The target was a four helix bundle protein from the Bacteroidota/Chlorobiota group.

Target sequence: MKENDLLTRTFTFGVNCLKFLRSLPNDPESKLIRFQLGKSATSIGANYEESQAGSSKADFKNKVKIALREARESNFWLRILEKLEGYDSEEFKALLNESAELKNILAAIVNNTKL

Starting nanobody, numbered sequentially along its chain: EVQLVESGGGVVQPGGSLRLSCAASGFTISSYDMYWYRQAAGIERELIASILKVGVTFYVDSVKGRFTISRDNSENTMYLQMNSLRAEDTGLYYCARYRPSDDISGYASLETRYYWGQGTLVTVSS

Predicted structure:
Amino acid sequence: MKENDLLTRTFTFGVNCLKFLRSLPNDPESKLIRFQLGKSATSIGANYEESQAGSSKADFKNKVKIALREARESNFWLRILEKLEGYDSEEFKALLNESAELKNILAAIVNNTKL
Amino acid sequence: EVQLVESGGGVVQPGGSLRLSCAASGFTISSYDMYWYRQAAGIERELIASILKVGVTFYVDSVKGRFTISRDNSENTMYLQMNSLRAEDTGLYYCARYRPSDDISGYASLETRYYWGQGTLVTVSS
């Protein structure tokens, strides 16, 4: 019944990644990153929300593992952007940091979910 | 109004212990994921520990085994028990609750991504 902060946090990350991605140019490598990061960043919250459906402990762990994989991928694409020139805004740095924090939190949940 | 007040910081020798407190008001602490952050001099705040609404805890590797996060729902208070303190643990310690924002400009400010306390200073003298 009460808000789940991680549901909101993962959702907000996806939204803010999409807003950031609007600023990328339309060259082929930027189009690739826009699509891939947009997909992975929004999938974190989608899978975490699905894990809350409560069917079983094994199902919960599996869905959180998928969210974790998406967080690792999102962090990967953001690190790629960091190595490209011109991606050093405060907004970019916040997304990069958040992807790493979500990765760590989701990993902790997986590791603390015993079957 | 959401408020967080940290206490329990101080000066301690290496190997010593401290217990930090985070008193919450304006919300029920057990209904939210809660976080401890640490800020060393001149550098960004770093997440060091969390306790999720459901009770799952997380620690970064540098504090795992030495720090324990907990909460007392009857006191609406979160704690950080810090044992085996080292000089590198010196810094300003903040408790935090995530504050969602779908405005990317406001999202970029670490101060607007969370509700923060004022911080409590921990100094581990060498």
């Amino acid at each position: 019944m009460k808000e789940n902060d991680l549901l909101t946090r993962t959702f907000t990350f996806g939204v803010n990644c999409l807003k950031f991605l609007r600023s990328l140019p339309n060259d082929p490598e930027s189009k690739l990153i826009r699509f891939q990061l947009g997909k992975s960043a929004t999938s974190i919250g989608a899978n975490y929300e699905e894990s809350q459906a409560g069917s079983s402990k094994a199902d919960f762990k599996n869905k959180v593992k998928i969210a974790l994989r998406e967080a690792r991928e999102s962090n990967f694409w953001l690190r790629i952007l960091e190595k490209l020139e011109g991606y050093d805004s405060e907004e970019f740095k916040a997304l990069l940091n958040e992807s790493a924090e979500l990765k760590n939190i989701l990993a902790a949940i997986v590791n603390n979910t015993k079957l | 109004e959401v408020q967080l007040v940290e206490s329990g910081g101080g000066v301690v020798q290496p190997g010593g212990s401290l217990r930090l407190s985070c008193a919450a008001s304006g919300f029920t602490i057990s209904s939210y994921d809660m976080y401890w952050y640490r800020q060393a001099a001149g550098i960004e705040r770093e997440l060091i520990a969390s306790i999720l609404k459901v009770g799952v805890t997380f620690y970064v590797d540098s504090v795992k085994g030495r720090f324990t996060i907990s909460r007392d729902n009857s006191e609406n208070t979160m704690y950080l028990q810090m044992n085996s303190l080292r000089a590198e643990d010196t810094g300003l310690y903040y408790c935090a609750r995530y504050r969602p924002s779908d405005d990317i400009s406001g999202y970029a400010s670490l101060e607007t991504r969370y509700y923060w306390g004022q911080g409590t200073l921990v100094t581990v003298s060498s």

Every structure here was computed, and every effect on binding is a prediction drawn from the modelled interface rather than a measurement.

## Round 1: positions 98 and 104

Replacing the binder's Tyr98 and Ile104 with Gln, both in CDR3, was predicted to be severely damaging. Tyr98 had rested against target Arg9, and Ile104 against target Asn16, Phe20 and Glu91. The variant could not be placed reliably, perhaps because glutamine offers less nonpolar surface. The starting design remained the template, the best design so far and the basis for the next round.

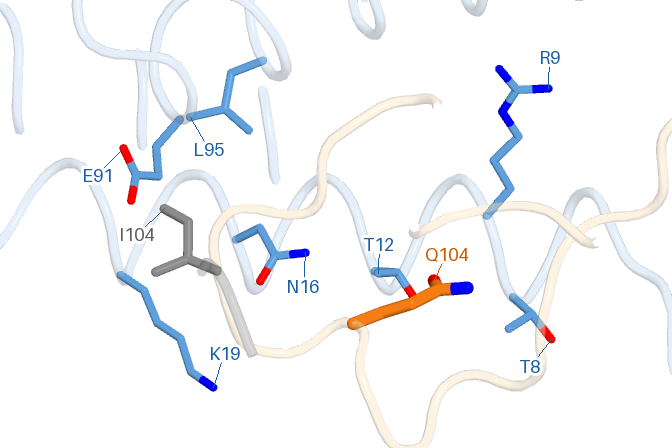
Ile104 to Gln, laid onto the earlier pose, with the old side chain gray, the new one orange and target residues including Asn16 and Glu91 blue. Only one of the repeated predictions is pictured each time, with dashes for its possible hydrogen bonds; the text follows the consensus of the predictions, so the two can differ.

## Round 2: positions 58 and 101

Phe58 to Trp in CDR2 and Ser101 to Pro in CDR3 brought a large predicted gain. The bigger ring at 58 kept the same partners, target Asn104 and Ala108. Ser101 had made a backbone hydrogen bond to target Asn16, whereas proline settled against target Thr12. Nearby, binder Tyr98 reached target Asp5 and binder Ile104 reached target Phe11. Both replacements entered the template.

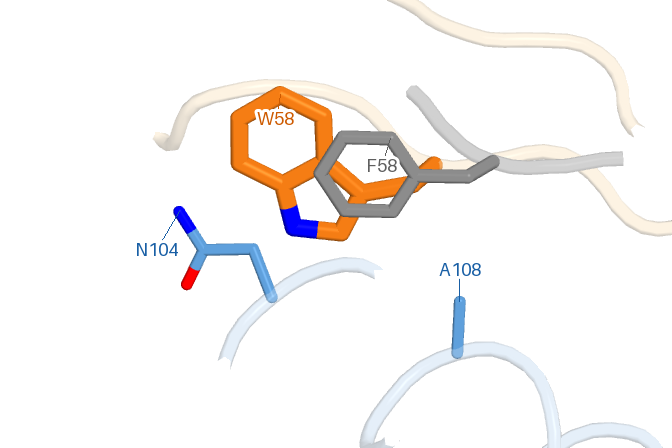
Phe58 to Trp beside target Asn104 and Ala108.

## Round 3: position 101

With Pro101 to Asn alone, the nanobody was predicted to bind far more weakly. Packing against target Thr12 gave way to the backbone bond that serine had made with target Asn16, and the new contacts of binder Tyr98 and Ile104 vanished. Proline restricts the backbone, so it may have held CDR3 in a shape that helped its neighbours pack.

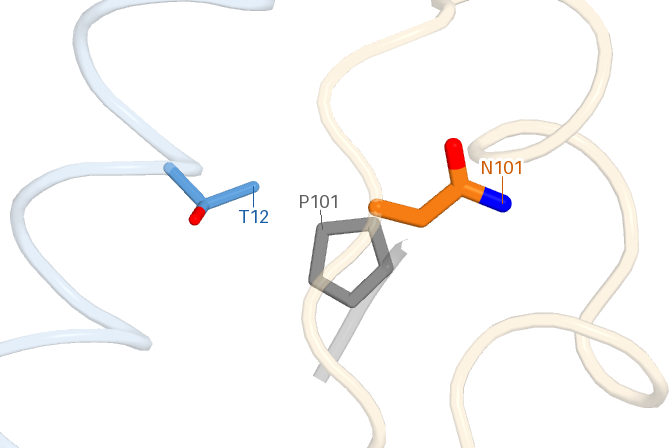
Pro101 to Asn beside target Thr12.

## Round 4: positions 53, 102 and 104

Lys53 to Gln in CDR2, with Asp102 to Pro and Ile104 to Asp in CDR3, was predicted to diminish binding. Gln53 preserved a hydrogen bond to the backbone of target Glu3, and position 102 had no lasting contact either way. Asp104 lost isoleucine's packing against target Phe11 and Thr12, a plausible cost of putting a charge beside a nonpolar ring.

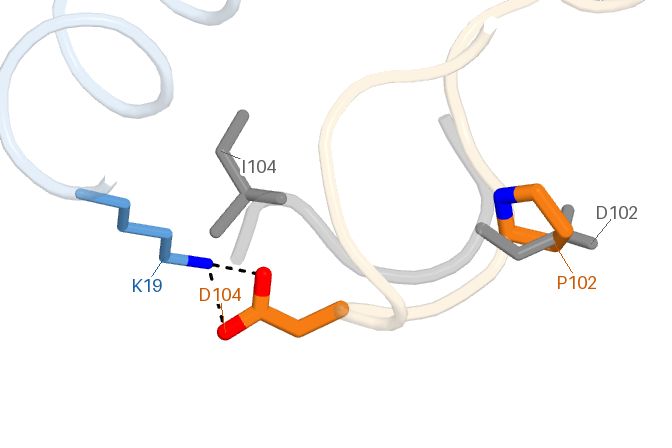
Ile104 to Asp and Asp102 to Pro with target Lys19, the old binder laid onto the new pose.

## Round 5: positions 33, 106 and 114

A large predicted loss followed Asp33 to Asn in CDR1 with Gly106 to Glu and Tyr114 to Arg in CDR3. No dependable complex emerged. Asp33 and Gly106 had only grazed the target, but Tyr114 had hydrogen-bonded to target Arg9 and Glu101. An arginine there may have been repelled by Arg9.

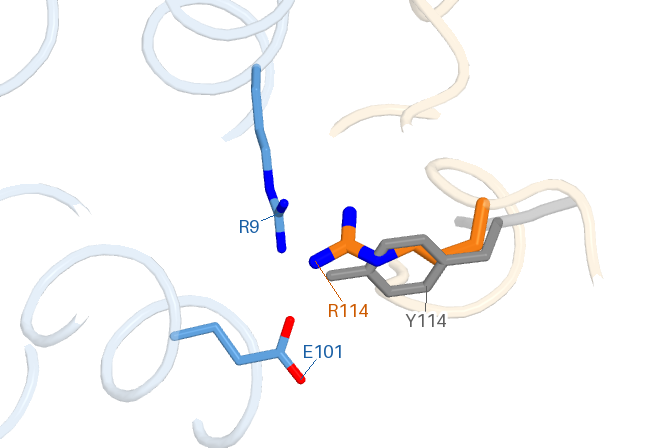
Tyr114 to Arg, laid onto the earlier pose, with target Arg9 and Glu101.

## Round 6: position 98

On its own, Tyr98 to Lys was predicted to be highly deleterious. The tyrosine had lain across target Asp5, Thr8 and Arg9, and without it the binder's placement became uncertain. Lysine could in principle pair with Asp5, but it lacks a flat ring and would bring positive charge toward Arg9.

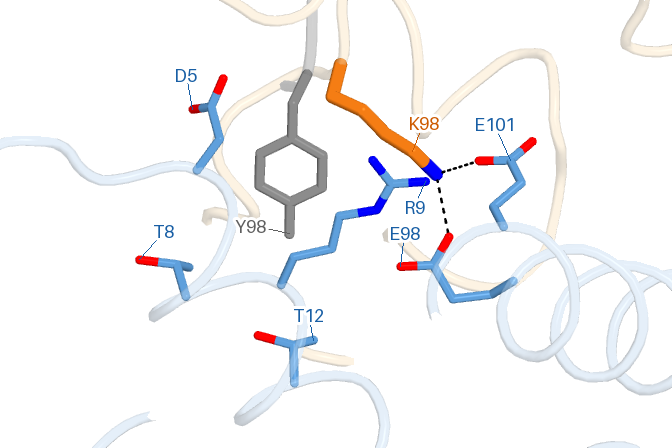
Tyr98 to Lys among target residues including Asp5, Thr8 and Arg9.

## Round 7: threonine at 98

Tyr98 to Thr was predicted to diminish binding sharply, and it left no trustworthy binding geometry. Threonine keeps a hydroxyl but is probably too short to span target Asp5, Thr8 and Arg9. Together with the lysine result, this suggests that the broad aromatic ring was what mattered.

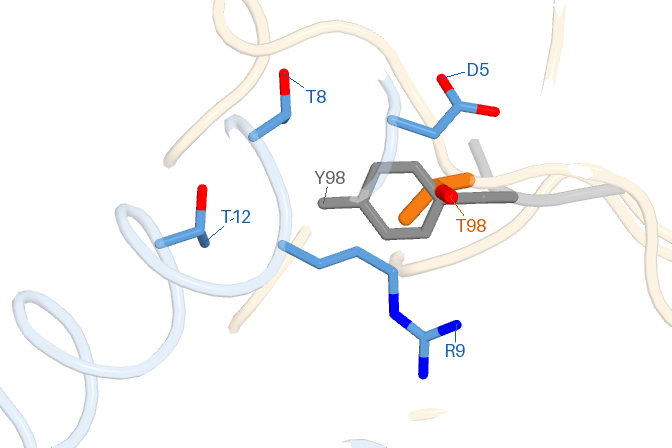
Tyr98 to Thr with target Asp5, Thr8, Arg9 and Thr12.

## Round 8: positions 100, 108 and 110

Three CDR3 replacements, Pro100 to Leu, Ala108 to Arg and Leu110 to His, were predicted to be very damaging. The original residues had only brushed the target: Pro100 at Thr8, Ala108 at Asn16 and Ala94, and Leu110 at Asn97 and Glu101. Such light contacts do not explain the loss, and the variant gave no reliable structure to inspect.

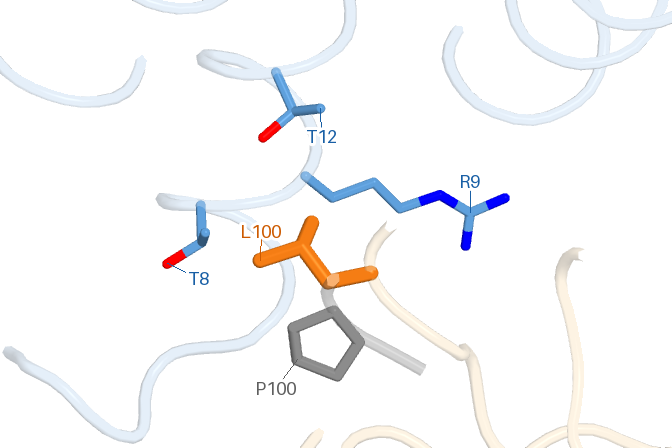
Pro100 to Leu near target Thr8, Arg9 and Thr12.

## Round 9: positions 33 and 107

Asp33 to Met with Tyr107 to Asn produced a steep predicted loss. Asp33 had sat at the fringe of target Asp5, while Tyr107 in CDR3 had leaned on target Glu91. The variant found no convincing position on the target, so the cause remained open.

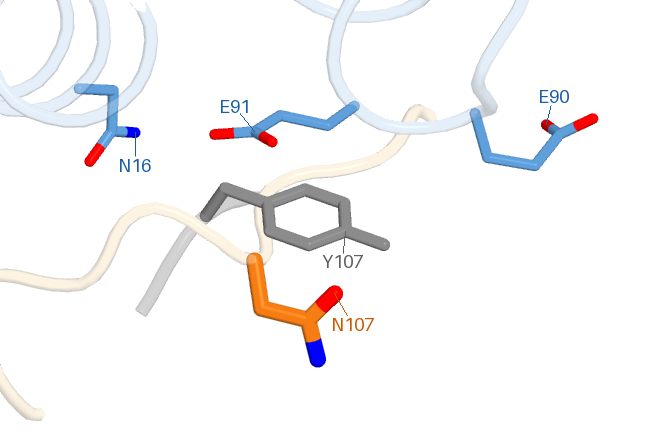
Tyr107 to Asn, laid onto the earlier pose, with target Asn16, Glu90 and Glu91.

## Round 10: positions 32, 107 and 113

Tyr32 to Lys, Tyr107 to Phe and Arg113 to Lys were together predicted to boost binding. In CDR1, Lys32 turned simple packing against target Asp5 into a salt bridge. Phe107 let go of target Glu91. In CDR3, Lys113 kept the salt bridges to target Glu98 and Glu101 but dropped arginine's hydrogen bonds to target Ala94 and Asn97. The new charge pair is an appealing explanation, though it was never tested alone. All three replacements joined the template.

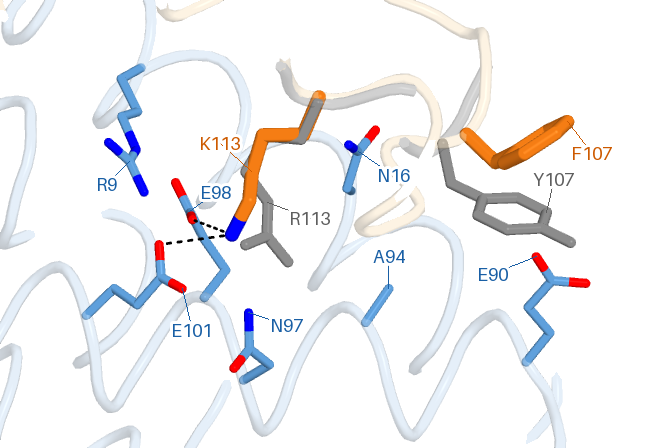
Arg113 to Lys and Tyr107 to Phe, with target residues including Ala94, Asn97, Glu98 and Glu101.

## Round 11: position 35

Tyr35 to Trp in CDR1 was predicted to be strongly deleterious. Tryptophan still touched target Ile105, but tyrosine's hydrogen bond to target Arg9 disappeared, as did the backbone bond from binder Asp33 to target Asp5. The site seemed to need a well-placed hydroxyl more than a larger ring.

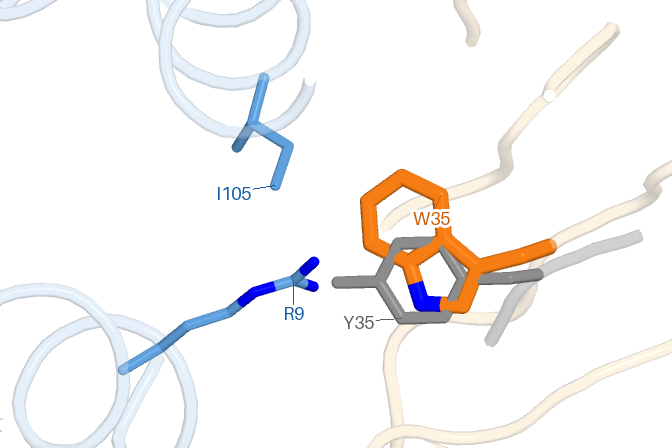
Tyr35 to Trp with target Arg9 and Ile105.

## Round 12: position 104

The nanobody carrying Ile104 to Tyr was predicted to bind more tightly. Tyrosine retained the packing against target Phe11 and Thr12, extended it to Val15, and added a hydrogen bond to Thr12 and a backbone bond to Lys19. Binder Gly106 also bonded to target Lys19, and binder Ala108 met target Asn16 and Leu95. A ring with a polar tip appears to suit this partly nonpolar patch, and the variant became the template.

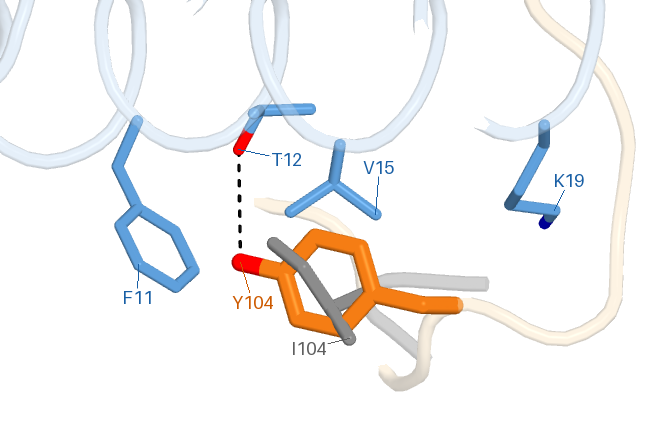
Ile104 to Tyr with target Phe11, Thr12, Val15 and Lys19.

## Round 13: positions 57, 58 and 104

Thr57 to Tyr, Trp58 to Tyr and Tyr104 to His gave a predicted loss. Position 57 stayed peripheral, while Tyr58 kept its packing and even added a hydrogen bond to target Asn104. Binder His104 held both of tyrosine's hydrogen bonds but no longer packed against target Thr12 or Val15. Hydrogen bonds apparently did not make up for the smaller rings.

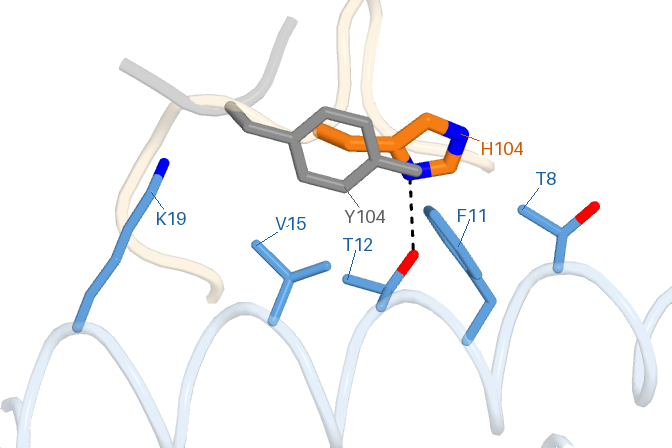
Tyr104 to His with target Thr8, Phe11, Thr12, Val15 and Lys19.

## Round 14: positions 35, 104 and 107

Binding was predicted to be much weaker after Tyr35 to Asn, Tyr104 to Asn and Phe107 to Leu. None of the new residues kept a stable contact. Position 35 lost target Arg9 and Ile105, position 104 lost the patch around target Phe11, and position 107 lost a contact with target Glu91 that had returned in the template. The shorter side chains probably could not reach.

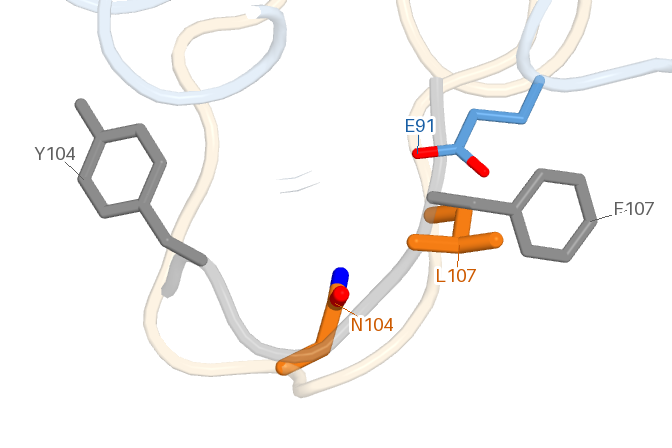
Tyr104 to Asn and Phe107 to Leu with target Glu91, the old binder laid onto the new pose.

## Round 15: positions 58, 108 and 109

The combination of Trp58 to Ser, Ala108 to His and Ser109 to Tyr was predicted to be damaging. Ser58 only skimmed target Asn104 and Ala108, where tryptophan had packed, and binder His108 gave up alanine's fit against target Asn16 and Leu95. Tyr109 gained packing on target Glu90 and Glu91 and a hydrogen bond to the latter, seemingly too little to compensate.

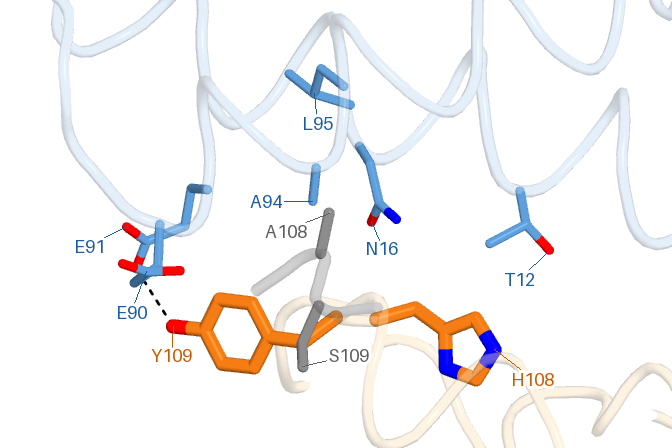
Ser109 to Tyr and Ala108 to His, with target residues including Asn16, Glu90, Glu91 and Leu95.

## Round 16: positions 32, 104 and 113

Lys32 to Tyr, Tyr104 to Ile and Lys113 to Arg restored three starting residues, for a large predicted loss. Position 32 surrendered the template's salt bridges to target Glu3 and Asp5, and position 104 lost its hydrogen bonds and its reach to target Val15. Arg113 regained bonds to target Ala94 and Asn97, which did not rescue the combination.

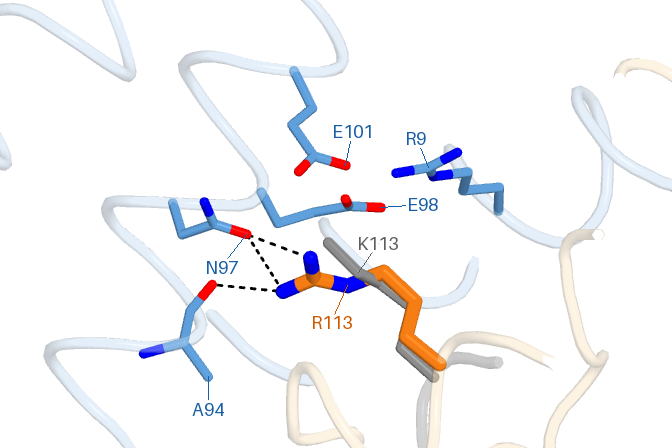
Lys113 to Arg with target Arg9, Ala94, Asn97, Glu98 and Glu101.

## Round 17: positions 33 and 105

Asp33 to Ser with Ser105 to Val was predicted to diminish binding greatly. Asp33 had made a backbone hydrogen bond to target Asp5 despite their like charges. The binder now shifted, with Ser33 bonding to target Glu85 and binder Lys32 losing its bridge to Asp5. In CDR3, Val105 lost serine's faint contact with target Lys19. Removing an apparent charge clash need not help if the surrounding contacts move too.

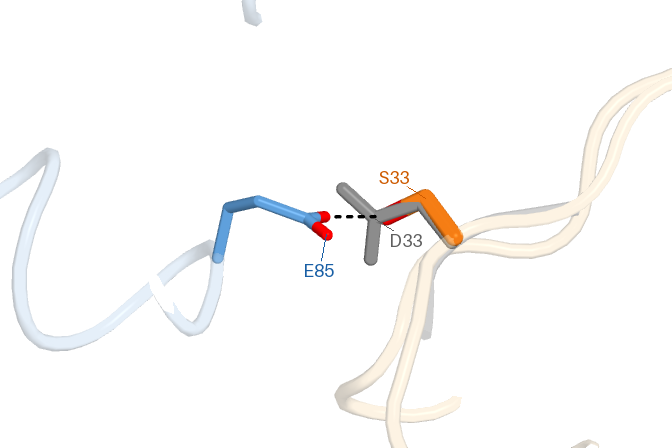
Asp33 to Ser with target Glu85, the old binder laid onto the new pose.

## Round 18: positions 32, 52 and 106

Lys32 to Arg, Leu52 to Val and Gly106 to Met were predicted to be deleterious. Arg32 bridged to target Asp5 but not Glu3, the shorter Val52 in CDR2 drew back from target Ile105 and Ile109, and Met106 lost glycine's backbone bond to target Lys19. Any of these could have contributed, and the template stayed unchanged.

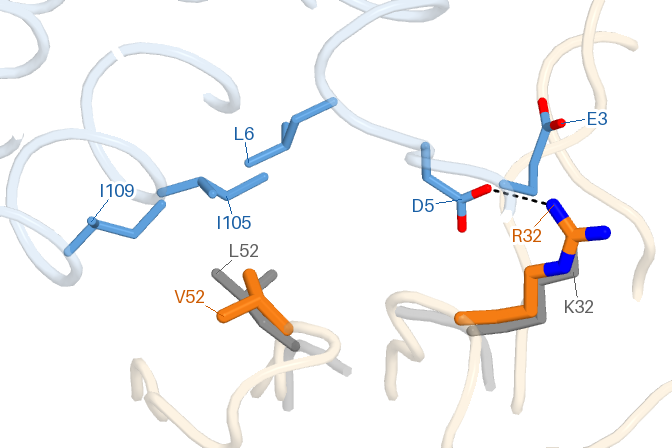
Lys32 to Arg and Leu52 to Val with target Glu3, Asp5, Leu6, Ile105 and Ile109.

## What the predictions favor

The best design came from round 12 and was predicted to bind far more tightly than the start. It carried Tyr32 to Lys, Phe58 to Trp, Ser101 to Pro, Ile104 to Tyr, Tyr107 to Phe and Arg113 to Lys.

Final sequence: EVQLVESGGGVVQPGGSLRLSCAASGFTISSKDMYWYRQAAGIERELIASILKVGVTWYVDSVKGRFTISRDNSENTMYLQMNSLRAEDTGLYYCARYRPPDDYSGFASLETKYYWGQGTLVTVSS

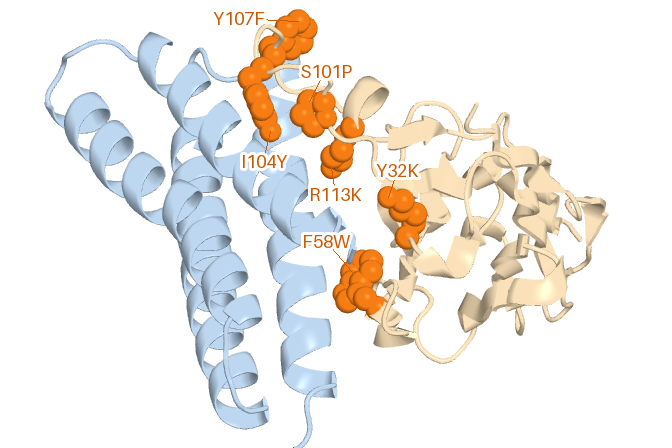
The final complex, with the target pale blue, the binder pale orange and side chains that differ from the start as orange spheres.

The predictions favor aromatic side chains laid against the target's helices: Tyr98 across target Asp5, Thr8 and Arg9, Tyr104 on target Phe11, Thr12 and Val15, and Tyr35 between target Arg9 and Ile105. Single replacements support each of these, as well as a rigid Pro101 beside target Thr12.

Combined replacements point, less directly, to lysines at binder positions 32 and 113 facing the target's acidic residues, Tyr114 bonding to target Arg9 and Glu101, and bulky Leu52 and Trp58 covering the helix from target Asn104 to Ile109. They also favor keeping binder Asp33 and small residues at binder positions 106 and 108.

The changes to avoid, on these predictions, are swapping interface rings for short polar or charged side chains, enlarging Tyr35 at the cost of its hydroxyl, and trading established packing for an extra hydrogen bond.